# Substitutions in a nanobody against putative ripening-related protein 7

Our target was putative ripening-related protein 7, from seed plants.

Target sequence, possibly a single domain: MTVNGFKRGEDGGGAASCDGRFHSDDDLIVALSSRWYAGGKRCGKAIRITAESGRTVRARVVDECDSKGGCRNNIVDSSRAVWKALGLHTDVGEVHITWSDA

Starting nanobody, numbered sequentially: QVQLVESGGGLVQAGGSLRLSCAASGFKNDDFFMHWYRQAPGKEREWVAAIFDAGAFQHYADSVKGRFTISRDNAKNTVYLQMNSLKPEDTAVYYCNVNEMLENGETEEYWGQGTQVTVSA

Folding the sequences together gives this model.
Amino acid sequence: MTVNGFKRGEDGGGAASCDGRFHSDDDLIVALSSRWYAGGKRCGKAIRITAESGRTVRARVVDECDSKGGCRNNIVDSSRAVWKALGLHTDVGEVHITWSDA
Amino acid sequence: QVQLVESGGGLVQAGGSLRLSCAASGFKNDDFFMHWYRQAPGKEREWVAAIFDAGAFQHYADSVKGRFTISRDNAKNTVYLQMNSLKPEDTAVYYCNVNEMLENGETEEYWGQGTQVTVSA
Repeated sequence: MTVNGFKRGEDGGGAASCDGRFHSDDDLIVALSSRWYAGGKRCGKAIRITAESGRTVRARVVDECDSKGGCRNNIVDSSRAVWKALGLHTDVGEVHITWSDA
Repeated sequence: QVQLVESGGGLVQAGGSLRLSCAASGFKNDDFFMHWYRQAPGKEREWVAAIFDAGAFQHYADSVKGRFTISRDNAKNTVYLQMNSLKPEDTAVYYCNVNEMLENGETEEYWGQGTQVTVSA
């Protein structure tokens, strides 16, 4: 799991692939690697993320972490709100998690 | 109370066309993703298509690209699936599925009861 900015003008790129909108970084939202984004199959769907601590959070899929933009095939690219809800500091940059369809 | 009502299913010969409708009512806001799914007997439910806005953001499974078109009429809160060049493999119960976008990244999911599509050889 990595950290992403979803607002206009942030490093998350343009508008979200699911809806063409920018989103608040205080929302529980994620971008998924292309294979999990699955051409829009997961747009608007919730996933459940589980940290090593056993903490869980539900997050809405709004975007693709595009492999053409250099995203690896195993990434959940999350808002800072998701990191906070899992008790994780974004300064770590990347952490191991598991996820499932919620 | 949220309600999803599918219609437009039926029996059609291979190469034919059908138009499915999903009438949606009782939502708190206009921000929802609409999906079509299908399930053939003895198989897992399969994703078909999704739409967010009245023509701006459509998504399709590879198996239906170029044959199926999803559209939305916001004035009627109705989503359509135009199915062309139908094949026997398209035989399934087709389900309307809605994900209402709520505040703080929350979402609520709703399912219709399904409509049968049968494509004869």

Every structure here was modeled, and every effect on binding is an estimate that no experiment has tested.

## F33M

Let's begin in the binder's CDR1, where Phe33 lay against the target's Cys18, Asp19, Cys43 and Gly44. The predicted affinity of the F33M variant, set against the starting design, came out ahead. It became the parent, meaning the best design so far and the basis for the next variant.

Met33 let go of Asp19 but kept the rest. Perhaps a flexible side chain fitted this patch more comfortably than a rigid ring.

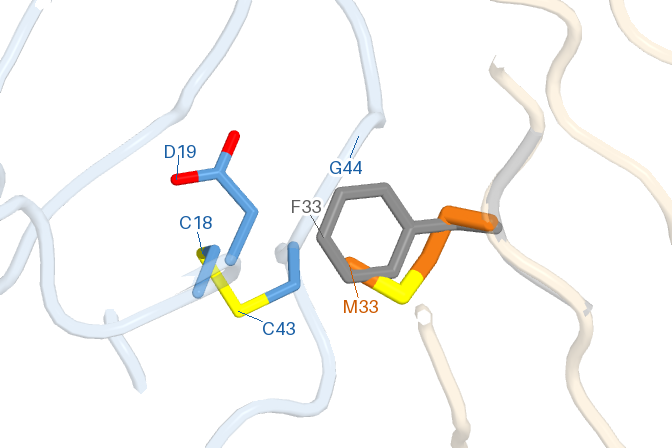
F33M beside target Cys18, Asp19, Cys43 and Gly44, with the old side chain gray, the new one orange and target residues blue. These views use one predicted model apiece and draw its polar contacts as dashes; the description keeps to bonds found in a majority of the models.

## M33F/N104S/G105S

Here the ring returned at position 33, along with two serines in CDR3. There, Asn104 had made a backbone-to-backbone hydrogen bond with target Leu28, and Gly105 had grazed Asp27, Leu28, Ile29 and Arg60. After M33F/N104S/G105S, the binder showed a loss in predicted affinity, and the parent stayed.

Phe33 regained Asp19, Ser104 made no lasting contact, and Ser105 only brushed Leu28 and Arg58. Undoing F33M probably hurt, though the lost hydrogen bond may have too.

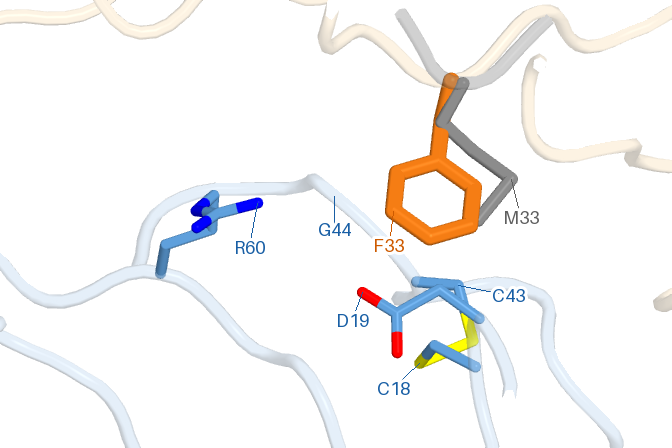
M33F with target Cys18, Asp19, Cys43, Gly44 and Arg60.

## F52Y/D53I

Over in CDR2, Phe52 rested on the target's Asp19 and Arg21, while Asp53 had no stable partner. The way I see it, F52Y/D53I was a predicted gain for binding, and both substitutions were carried forward.

Tyr52 kept the ring's contacts and added a hydrogen bond to Arg21, while Ile53 stayed unengaged. Binder His59 picked up packing against Cys18 as Met33 lost it. The tyrosine hydroxyl is the tempting explanation, but the substitutions came together.

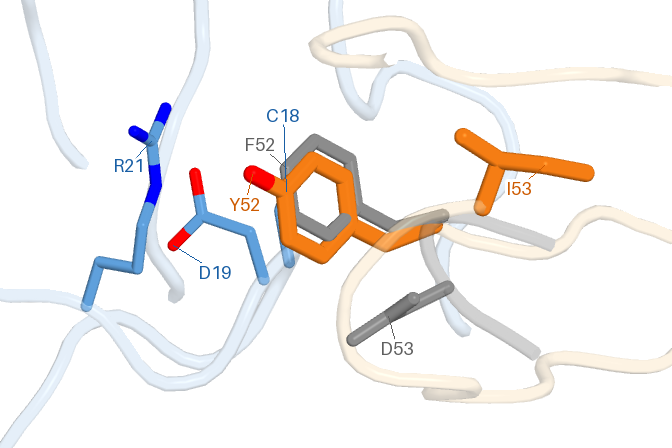
F52Y/D53I with target Cys18, Asp19 and Arg21.

## G55T/N99D/T107I

Gly55, in CDR2, had no consistent contact. In CDR3, Asn99 lay against target Gly44 and Lys45, and Thr107 hydrogen-bonded to the Gly44 backbone while touching Ala46. The modeled affinity of the G55T/N99D/T107I variant came out ahead of the parent's, so it took over.

Thr55 hydrogen-bonded to the Asp19 backbone, and Asp99 formed a salt bridge with Lys45. Ile107 kept only Ala46, and binder Gly105 gained a backbone hydrogen bond to Arg58. A carboxylate beside a lysine makes chemical sense, but I can't divide up the credit.

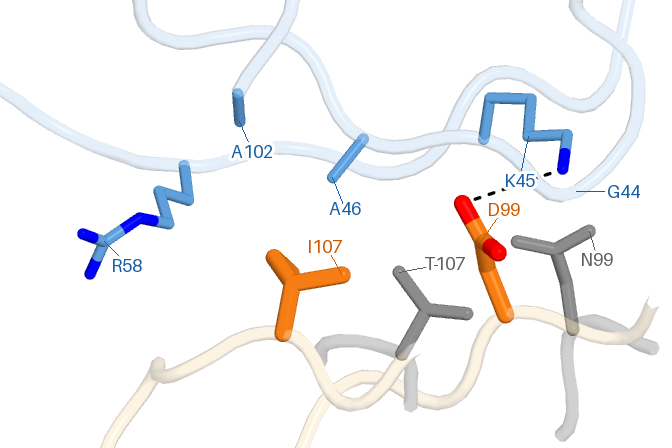
T107I and N99D with target Gly44, Lys45, Ala46, Arg58 and Ala102, the old binder laid onto the new pose.

## Y52L

Now back to binder Tyr52, which leaned on Asp19 and Arg21 and hydrogen-bonded to the arginine. After Y52L, the binder showed a loss in computed affinity, so the tyrosine stayed.

Leu52 reached only Asp19, and Thr55 lost its hydrogen bond to that residue's backbone. I infer that the hydroxyl-bearing ring both engaged Arg21 and helped position the loop.

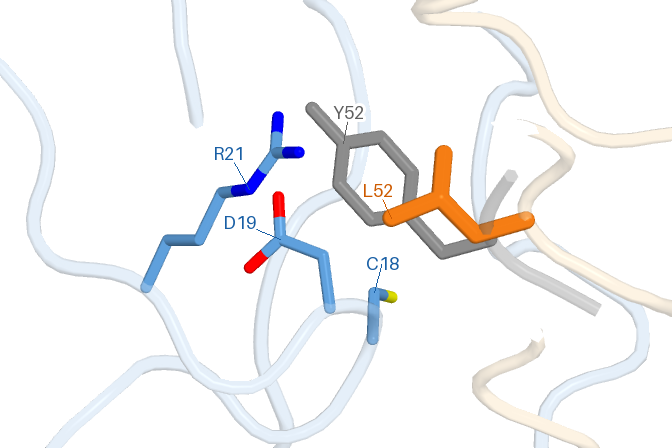
Y52L with target Cys18, Asp19 and Arg21.

## H35E/M101W/G105T

In CDR1, His35 hydrogen-bonded to the target's Cys43 backbone and touched Lys45. In CDR3, Met101 lay along the strand from Arg58 to Arg60, and Gly105 bonded to Arg58. To my eye, H35E/M101W/G105T was a large predicted loss for binding, and it was dropped.

Glu35 traded the Cys43 bond for a salt bridge with Lys45. Trp101 bonded to the Gly44 backbone and kept Arg60, while Thr105 moved to Leu28. Binder Thr55 gained Arg21, but Met33 lost Gly44 and framework Trp47 lost Gly39. The new salt bridge apparently couldn't pay for so much rearrangement.

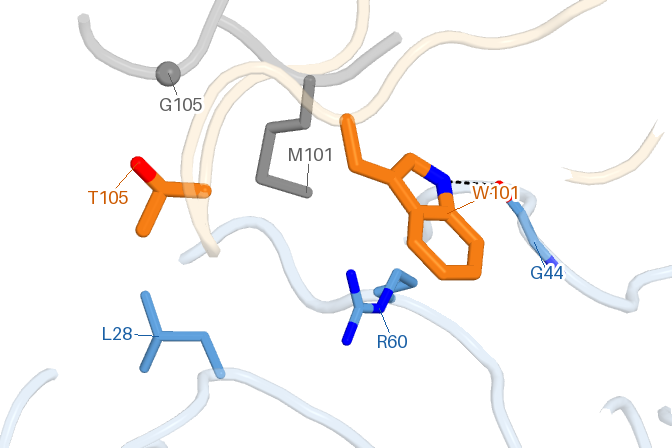
M101W and G105T with target Leu28, Gly44 and Arg60, the old binder laid onto the new pose.

## G105P

This variant changed only Gly105, whose backbone held the hydrogen bond to target Arg58. The expected affinity of G105P, set against the parent, came out behind, and the glycine was kept.

Pro105 merely skimmed Arg58. Proline has no amide hydrogen and restricts the backbone, and either could have cost the bond.

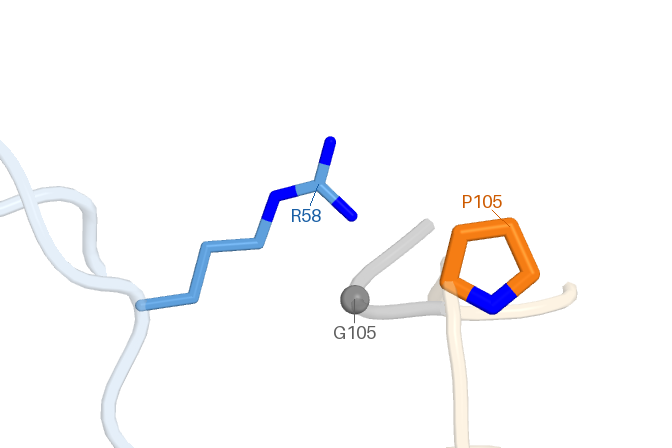
G105P beside target Arg58.

## A50S/D99E

Binder Ala50, in CDR2, just brushed target Gly40, while Asp99 sat against Lys45 in a salt bridge. After A50S/D99E, predicted affinity fell below that of the parent, which stayed in place.

Ser50 found no regular partner. Glu99 still touched Lys45, but exchanged the salt bridge for a hydrogen bond to the Ala46 backbone. Although the binder's Tyr37 gained Lys45, its His35 and Gly105 lost their hydrogen bonds and Trp47 lost Gly39. I suspect glutamate had the charge but was too long, though the serine may have contributed.

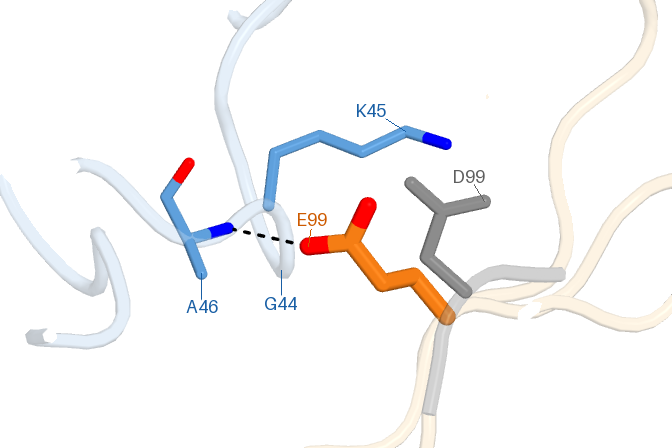
D99E with target Gly44, Lys45 and Ala46.

## A54T/H59E

In CDR2, Ala54 had no steady contact, whereas His59 hydrogen-bonded to the target's Cys18 backbone and nestled against Cys18, Gly40 and Cys43. As I read it, A54T/H59E was a large predicted loss for binding, and neither substitution was kept.

Thr54 remained unengaged. Glu59 left both cysteines, touching Gly39 and Gly40 and bonding to the target's Tyr37, and binder Gly105 lost its Arg58 bond. Losing the histidine's fit seems the likelier cause.

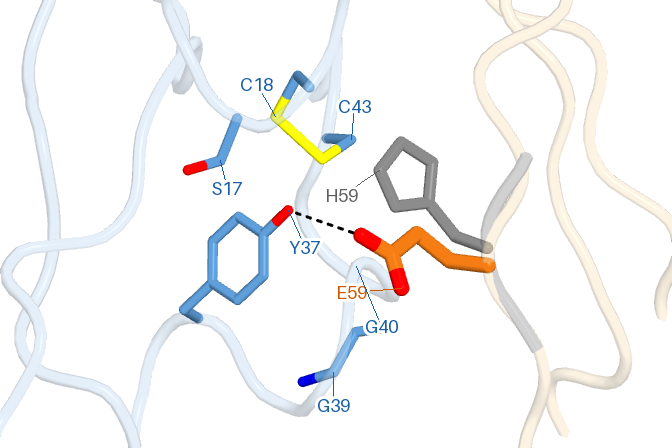
H59E with target Ser17, Cys18, Tyr37, Gly39, Gly40 and Cys43.

## Y52H/H59N/D99N

These substitutions replaced the binder's Tyr52 on Asp19 and Arg21, His59 against the cysteines, and Asp99 paired with Lys45. The computed affinity of the Y52H/H59N/D99N variant came out far behind, leaving the parent unchanged.

His52 lost Arg21, and Asn99 touched Lys45 without a salt bridge. Asn59 kept Gly40 and the Cys18 hydrogen bond and added one to target Tyr37, but stopped packing against the cysteines. Binder Met33, Thr55 and Phe57 picked up Cys18, Arg21 and Ser17, respectively, apparently too little to offset the combined losses.

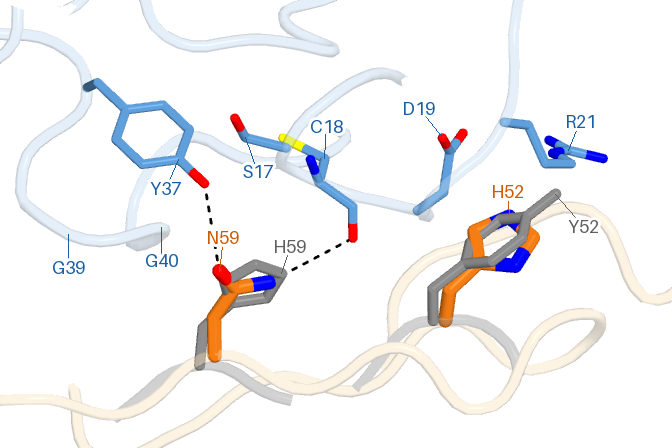
H59N and Y52H with target Ser17, Cys18, Asp19, Arg21, Tyr37, Gly39 and Gly40.

## H59M

Here His59 changed alone, and you'll recall that it both packed into the target and bonded to the Cys18 backbone. After H59M, the binder showed a loss in modeled affinity, so the histidine stayed.

Met59 preserved the contacts with Cys18, Gly40 and Cys43, but not the hydrogen bond. That suggests filling the space was only part of the histidine's job.

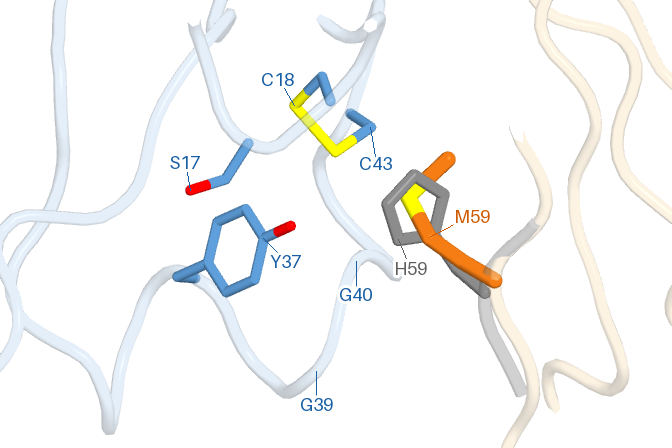
H59M with target Ser17, Cys18, Tyr37, Gly39, Gly40 and Cys43.

## F57V/M101F

Phe57, in CDR2, covered the target loop from Cys18 to Gly20, and Met101 ran along Arg58, Ala59 and Arg60. The way I see it, F57V/M101F was a non-event for predicted binding, and the parent was retained.

Val57 touched only Asp19, while Phe101 kept Arg60 and shifted toward Lys45 and Ala46. Either both positions were tolerant or their effects canceled.

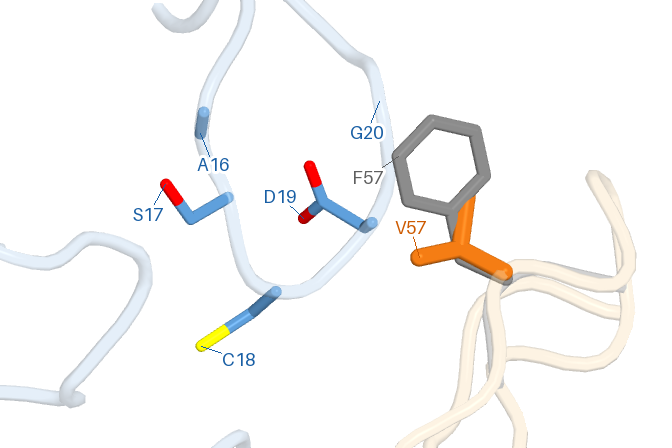
F57V with target Ala16, Ser17, Cys18, Asp19 and Gly20.

## F57A/E103G/E106D

Phe57 lost its ring over that target loop again, this time alongside substitutions in CDR3, where Glu103 had no lasting contact and Glu106 grazed Arg58. The predicted affinity of the F57A/E103G/E106D variant came out about even with the parent's, and the parent stayed.

Ala57 kept only Asp19, Gly103 remained free, and Asp106 formed a salt bridge with Arg58. That bridge may have offset the missing ring, or neither mattered much.

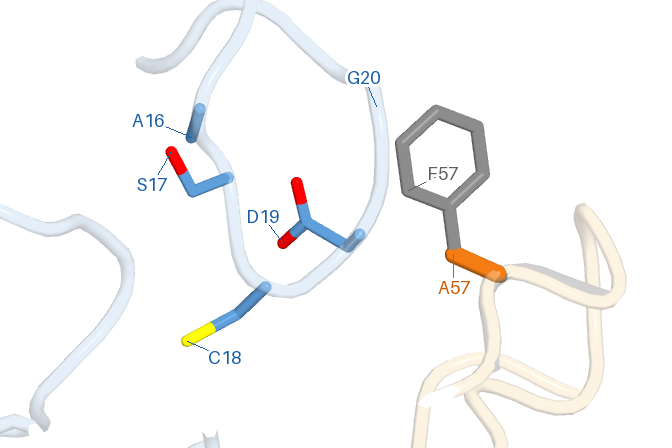
F57A with target Ala16, Ser17, Cys18, Asp19 and Gly20.

## F57H/E106I

This variant put a polar ring in place of Phe57, over Cys18 to Gly20, and a hydrophobic residue in place of Glu106, at the edge of Arg58. After F57H/E106I, the binder showed rough parity in expected affinity with the parent, which we kept.

His57 preserved the ring's contacts, and Ile106 had no stable partner. Taken with the valine and alanine variants, this suggests position 57 was forgiving.

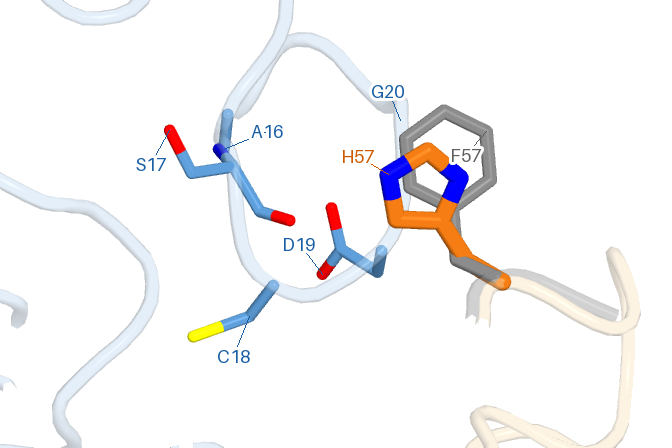
F57H with target Ala16, Ser17, Cys18, Asp19 and Gly20.

## H59G/D99W

Binder His59 held the Cys18 backbone and lay against Gly40 and Cys43, while Asp99 paired with Lys45. In my view, H59G/D99W was a large predicted loss for binding, and it was set aside.

The model couldn't place this variant reliably, so I can't describe new contacts. Presumably, removing one anchoring side chain while making another bulky and neutral was too disruptive.

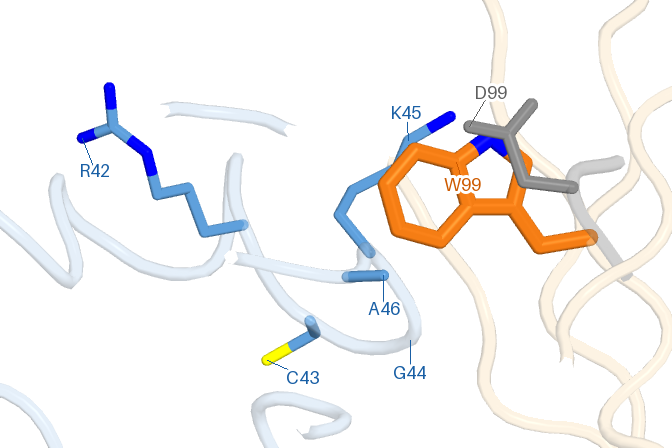
D99W with target Arg42, Cys43, Gly44, Lys45 and Ala46, the variant laid onto the earlier design's pose.

## A50V/G105W

Both of these small binder residues grew: Ala50, which skimmed target Gly40, and Gly105, with its backbone bond to Arg58. The modeled affinity of the A50V/G105W variant came out behind, and the parent stood.

Val50 still only skimmed Gly40, while Trp105 left Arg58 for Asp27 and Leu28. Binder His59 lost both cysteines and moved its hydrogen bond to the Ser17 backbone, as Met33 picked up Cys18. Added bulk may have shifted the pose, though I can't say which substitution did it.

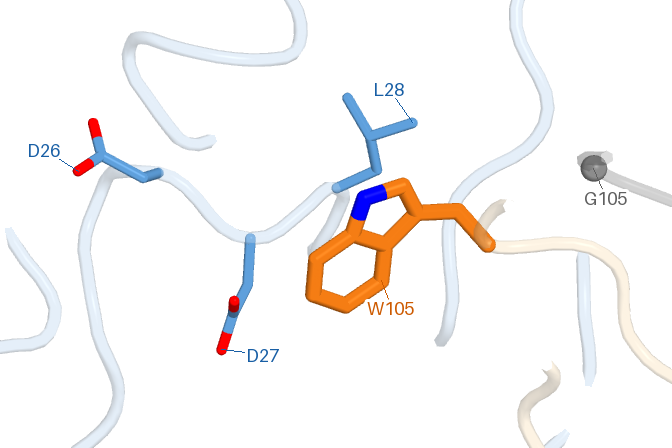
G105W with target Asp26, Asp27 and Leu28, the old binder laid onto the new pose.

## What this target wants from a binder

The best design overall carried F33M/F52Y/D53I/G55T/N99D/T107I. It was predicted to bind far better than the starting nanobody, with a confidently modeled interface.

Final sequence: QVQLVESGGGLVQAGGSLRLSCAASGFKNDDFMMHWYRQAPGKEREWVAAIYIATAFQHYADSVKGRFTISRDNAKNTVYLQMNSLKPEDTAVYYCNVDEMLENGEIEEYWGQGTQVTVSA

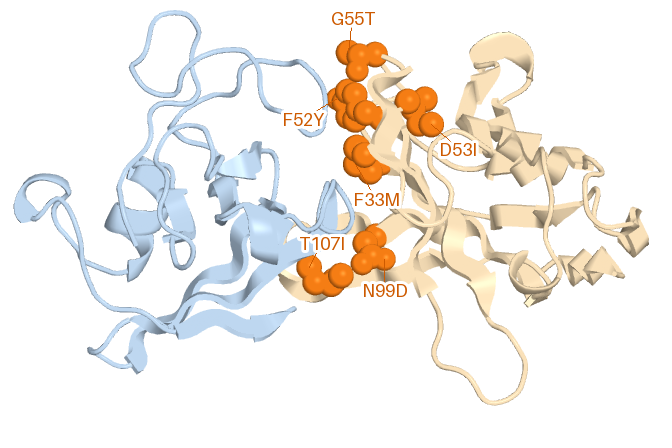
The whole final complex, with the target pale blue, the binder pale orange and side chains that differ from the start as orange spheres.

So what do the predictions favor? Around the target's Cys18 to Arg21 loop, they favor tyrosine at binder position 52 to engage Arg21, and histidine at 59 to combine packing with a backbone hydrogen bond. Methionine is preferred to phenylalanine at 33, against Cys43 and Gly44. Around target Lys45, the favored arrangement is a short, acidic Asp99 supported by His35 and Asn97, with framework Trp47 nearby on Gly39 to Lys41. At Arg58, the predictions favor glycine at 105, whose backbone makes the bond.

Ile53, Thr55 and Ile107 arrived with other substitutions, so their individual worth is unknown. Positions 57 and 106 look tolerant, and 101 may accept another hydrophobic residue. The predictions argue against replacing Tyr52, His59 or Gly105 and, less cleanly, against lengthening or neutralizing Asp99. They also caution against trading established hydrogen bonds for bulk or an extra salt bridge.